User: The target is an antitoxin from the Terrabacteria group.

Target sequence: MPNIKSSTDLRNNYNEISSFCHETSEPVFITKNGRGDLAVMSIELYNEFMSRYELYQLLQQSEADFTNGRTLSFEDSMKSLREDLKNGQL

Starting minibinder: EEEFTIREREVGGNEIDFDQKDGDEKNLVAVIRKEKTESGELEAKVVLRLKKLNKKDKEAVKRLLDLLEEQTENYETYLFIYR

Co-folded model of the target and the binder:
Amino acid sequence: MPNIKSSTDLRNNYNEISSFCHETSEPVFITKNGRGDLAVMSIELYNEFMSRYELYQLLQQSEADFTNGRTLSFEDSMKSLREDLKNGQL
Amino acid sequence: EEEFTIREREVGGNEIDFDQKDGDEKNLVAVIRKEKTESGELEAKVVLRLKKLNKKDKEAVKRLLDLLEEQTENYETYLFIYR
């Protein structure tokens, strides 16, 4: 069930809404004049969403690279990464 | 020393997440996707996000690379690096 609060609730009960977002890792949806206005979430949840969203987009791009033959062997790539790490170029 | 955690996304283990702890933050830095082809071959695709990876501890990065090799043992593996 989505947790819905008014803009007045956000103003008056900020600490309760903040605690809910952090403890549950769920957003709170804020209404204004009976309409959805904001989604409030912990910064941690936001960062998790963005990190996973970006990685999933990259996974889709990697599938296209694979289909078009733009691949390198894992072994060659790992060797290059380890050399770059040693040389400080990573 | 336990800077990286391994998390299976669902029961079944076809997608494995690697999170790096950086203080109180946790960053998703790599994903492994395992597949079995129609001919029965085992393939793995590894996506590595260098931009999100904290590279200051070179030994920790080395351990991540070792973990990626360990988790893809016996798979025909392809690495995709995104900067």

All structures and binding outcomes here are computational predictions, not measurements.

What happens with R9→K in the binder's first strand and T77→A in its fifth?

Reply: The variant ranks about level with the starting design, which stays the parent. K9 drops a close like-charge approach to target R52, and A77 rests against target F74 as the threonine does. Easing that apparent repulsion brings no net gain in this pairing.

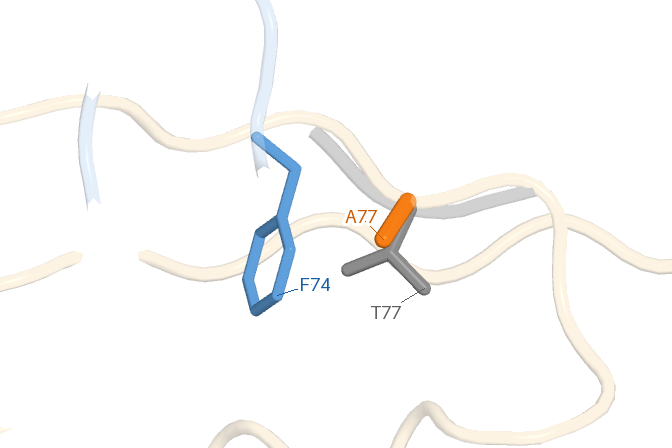
T77→A beside target F74, with the old side chain gray, the new one orange and target residues blue. Throughout, dashed lines are the polar contacts of just the one model drawn; the description keeps to bonds found in a majority of the models.

User: What about L28→H in strand 3 with K52→A in a loop?

Reply: Predicted binding is essentially unchanged, so neither is kept. H28 still touches target S51 and R52, trading leucine's contact with L55 for hydrogen bonds to E48 and S51. A52 gives up only a glancing contact with target E54.

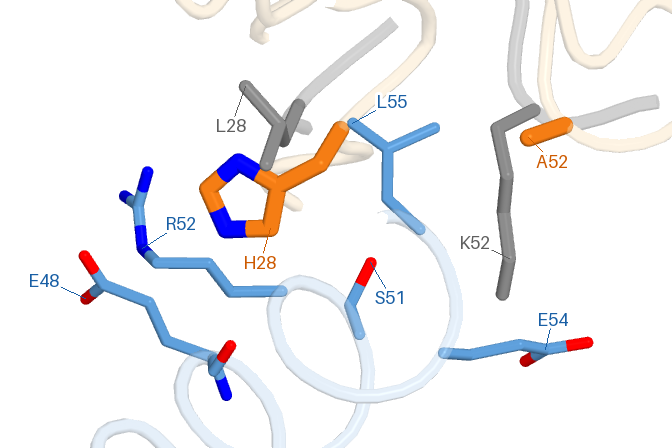
L28→H and K52→A with target E48, S51, R52, E54 and L55.

User: And R9→M, K58→R in the helix, and L79→F and F80→Y in strand 5?

Reply: The calculation has no clear preference, and the parent stays. M9 only grazes target R52, while R58 adds hydrogen bonds to the target backbone at L85 and K86. F79 extends its reach to target M78 and L81, and Y80 hydrogen-bonds to the backbone of target S62 but leaves F66. The added contacts do not translate into a higher rank.

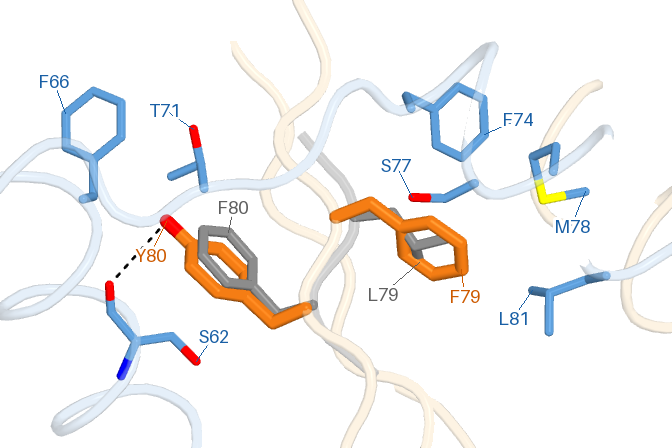
L79→F and F80→Y among target S62, F66, T71, F74, S77, M78 and L81.

User: How do L28→A and L79→M fare?

Reply: This variant ranks far higher and becomes the parent. The small A28 only brushes target L55, where leucine lies against S51, R52 and L55. M79 keeps target F74 and S77, adds L72 and M78, and forms a backbone-to-backbone hydrogen bond with L72. Flexible methionine may let strand 5 settle closer, or alanine may relieve crowding, but their contributions cannot be separated.

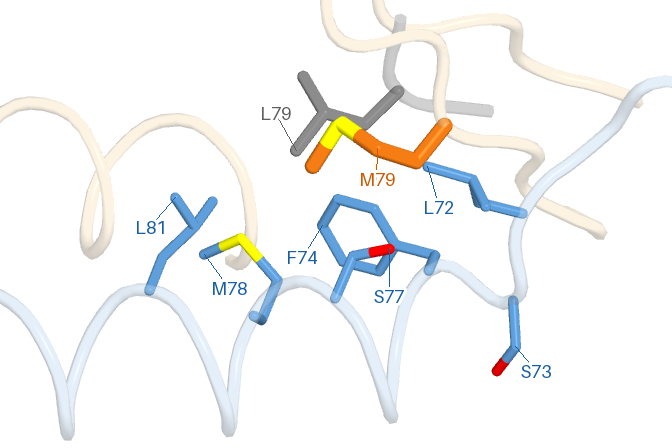
L79→M with target L72, F74, S77 and M78.

User: What do E25→H in strand 3 and K45→L in strand 4 do?

Reply: They are predicted to impair binding and are dropped. Binder position 25 has no stable target contact either way. L45 still touches target F66 but cannot make lysine's salt bridge to E63, which is the likelier cost.

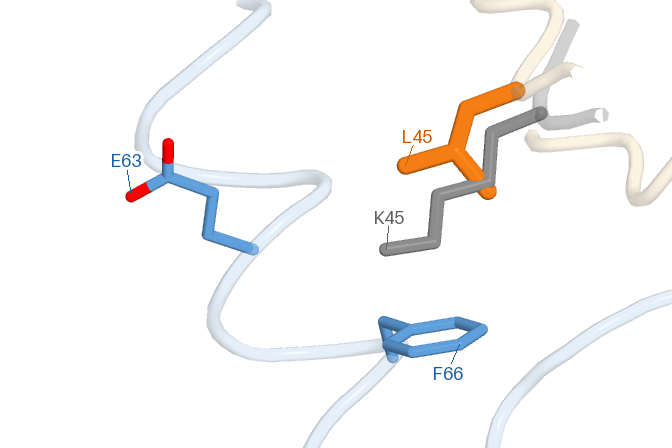
K45→L beside target E63 and F66.

User: What if K45→R is paired with Y82→M in strand 5?

Reply: The pair ranks lower than the parent. R45 keeps the salt bridge to target E63 but leaves F66. M82 retains only target L58, losing tyrosine's packing on Q61 and S62 and its hydrogen bonds to D65 and the S62 backbone. Binder M79 also loses its backbone bond. The missing ring and hydroxyl plausibly matter, though neither substitution is tested alone.

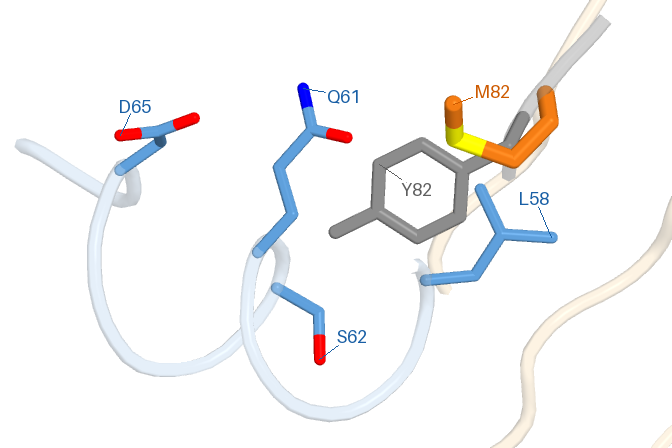
Y82→M with target L58, Q61, S62 and D65.

User: How about E43→Q in strand 4 and I81→D in strand 5?

Reply: The ranking hardly moves, and the parent is retained. Q43, like the glutamate, skims target F66. D81 loses most of isoleucine's contact with target L72. Tolerance of a charge suggests that this binder position is not tightly buried.

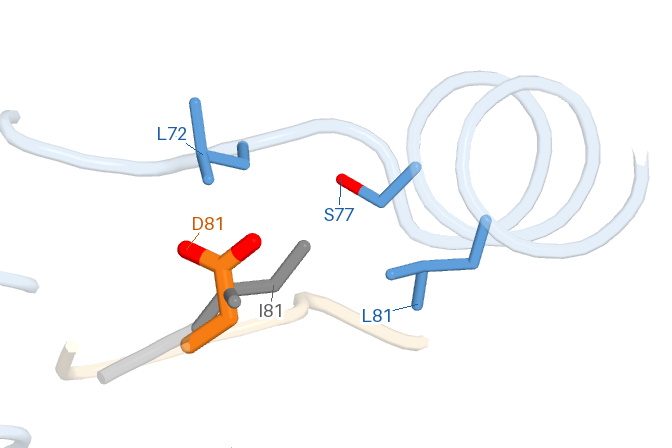
I81→D near target L72, S77 and L81.

User: And N27→H in strand 3 with L68→M in the helix?

Reply: The calculation strongly disfavors them. In the parent, N27 touches target S51 and L68 lies against target F74. The variant cannot be placed reliably on the target, so there are no new contacts to show which substitution is responsible.

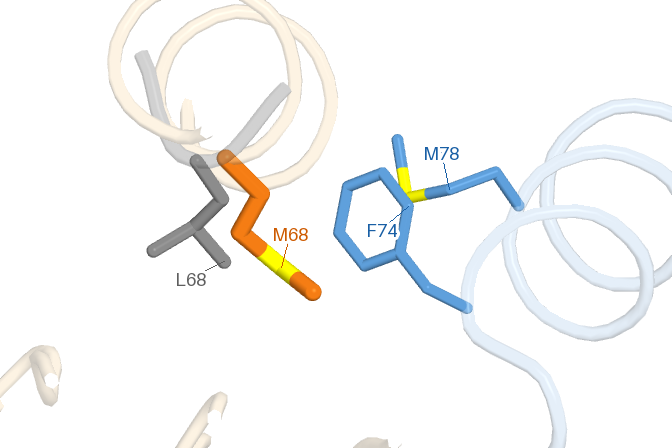
L68→M with target F74 and M78.

User: What comes of L50→M in a loop together with I81→F?

Reply: They are predicted to improve binding, and both pass into the new parent. M50 packs against target L81 and L90, which leucine scarcely reaches. F81 keeps target L72 and adds S77 and L81. The longer chain and larger ring probably cover this hydrophobic patch more fully.

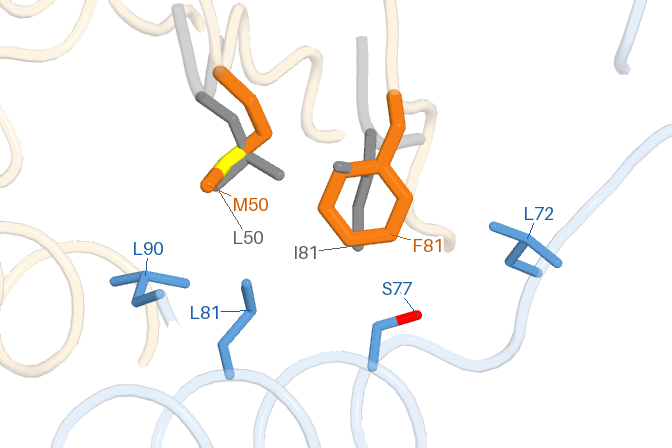
I81→F and L50→M among target L72, S77, L81 and L90.

User: What about R33→W in strand 3 with F80→Y?

Reply: This variant ranks far lower and is set aside. W33 keeps target L59 but forfeits arginine's salt bridge to E63. Y80 holds target S62 and T71 while losing D65 and F66. Since F80→Y also appears in an earlier neutral variant, suspicion leans toward R33→W, although the backgrounds differ.

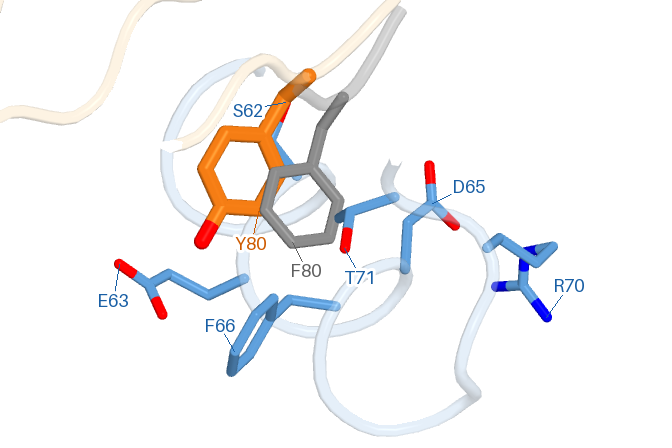
F80→Y with target S62, D65, F66 and T71.

User: How do V61→P and L65→F, both in the helix, compare?

Reply: They are predicted to diminish binding, so the parent stands. P61 keeps target L85 and adds L90. F65 meets target M78, L81 and R82 as leucine does, but without the backbone hydrogen bond to R82. Proline lacks the amide hydrogen that helices rely on, so distortion is a plausible cause.

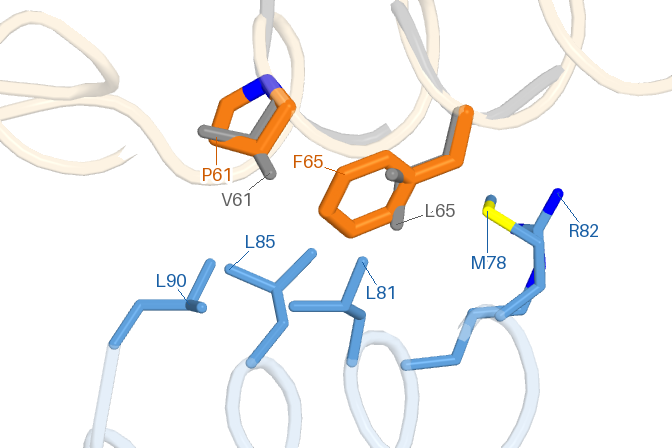
L65→F and V61→P with target M78, L81, R82, L85 and L90.

User: And N27→S with V47→L in strand 4?

Reply: Predicted binding falls sharply, and neither is kept. The parent's N27 grazes target S51 and its V47 sits against target L59, but the variant has no dependable binding geometry. Leucine may crowd that spot or suit the strand less than valine, though an effect of S27 cannot be excluded.

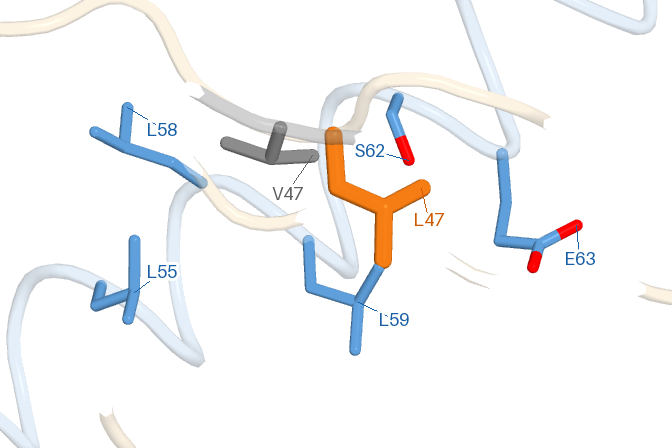
V47→L, laid onto the parent's pose, near target L55, L58, L59, S62 and E63.

User: What happens with D17→E in strand 2, R49→N in strand 4, L65→F and F81→M?

Reply: The calculation favors this set, making it the parent. The longer E17 keeps the hydrogen bond to target Y56 and reaches R52 for a salt bridge. F65 retains leucine's contacts and adds target L85. Meanwhile, N49 keeps target L58 but loses L55 and the E54 salt bridge, and M81 holds only target L81. No single substitution can take the credit, but the presence of F65 here points toward proline as the earlier helix variant's problem.

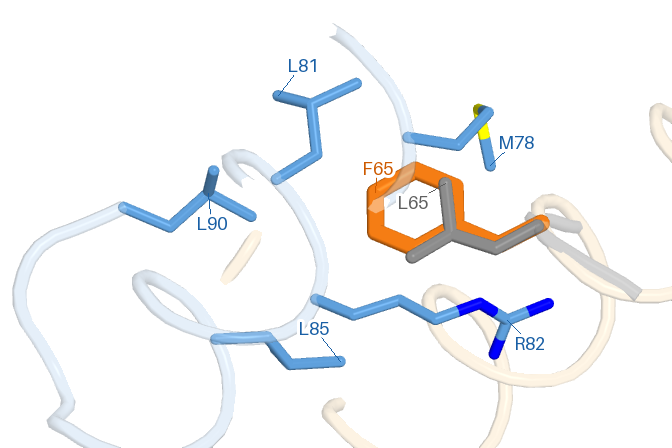
L65→F among target M78, L81, R82, L85 and L90.

User: What about E15→L and D19→W in strand 2?

Reply: The variant ranks lower and is not carried forward. L15 exchanges a hydrogen bond to target Y56 for contact with L59. W19 lies against target E48 and R52, where aspartate has no lasting contact. The extra packing may not repay the lost bond or the cost of covering charged groups.

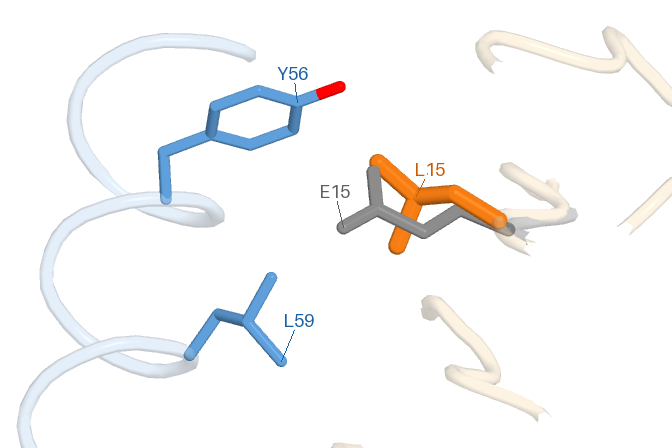
E15→L beside target Y56 and L59.

User: How does V31→I in strand 3 do alongside T77→A?

Reply: The pair is predicted to impair binding severely. In the parent, V31 nestles against target L55 and L59, and T77 against target F74; the variant's placement is uncertain. T77→A is tolerated in an earlier combination, so isoleucine's extra bulk is the likelier problem, though the parent has since changed.

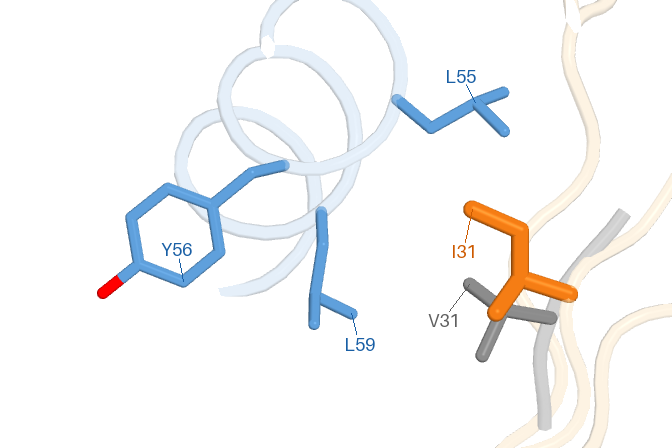
V31→I with target L55, Y56 and L59.

User: And E17→G, E69→I in the helix, T77→I and F80→S?

Reply: This variant ranks far below the parent, with no reliable model of the complex. It removes the salt bridges from E17 to target R52 and from E69 to target R82, and alters a contact with target F74. It also strips away the F80 ring that covers target S62, D65, F66 and T71. Any of these could contribute.

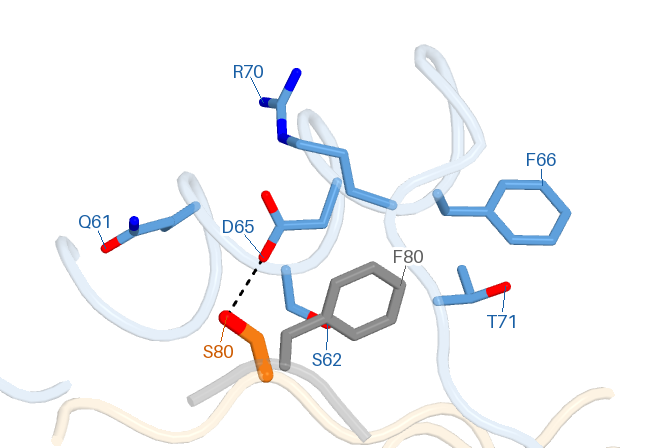
F80→S near target S62, D65, F66 and T71.

User: Which design ranks highest overall, and what does this target want from a binder?

Reply: The best carries D17→E, L28→A, R49→N, L50→M, L65→F, L79→M and I81→M. It ranks far above the start and has a confidently predicted interface.

Final sequence: EEEFTIREREVGGNEIEFDQKDGDEKNAVAVIRKEKTESGELEAKVVLNMKKLNKKDKEAVKRLFDLLEEQTENYETYMFMYR

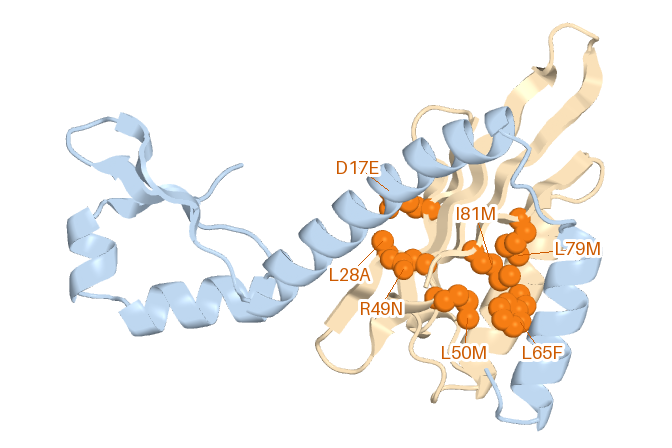
The final complex, with the target pale blue, the binder pale orange and side chains that differ from the start as orange spheres.

The predictions favor broad hydrophobic coverage of the target from L72 to L90, supplied by binder M50, F65, M79 and M81, with a backbone hydrogen bond at M79. Binder position 81 accepts varied side chains. Along target S51 to F66, they favor compact binder residues at A28, V31 and V47, and aromatic rings at F80 and Y82.

Around this core, the favored design pairs charges: binder E17 with target R52, binder R33 and K45 with target E63, and binder D66 and E69 with target R82. Binder E15 and E17 also hydrogen-bond to target Y56.

The calculations argue against enlarging binder V31 or V47, putting proline in the helix, changing N27 and L68 together, or trading polar contacts with target Y56, E63 and D65 for hydrophobic ones. Each of these lessons is inferred from substitutions made in combination.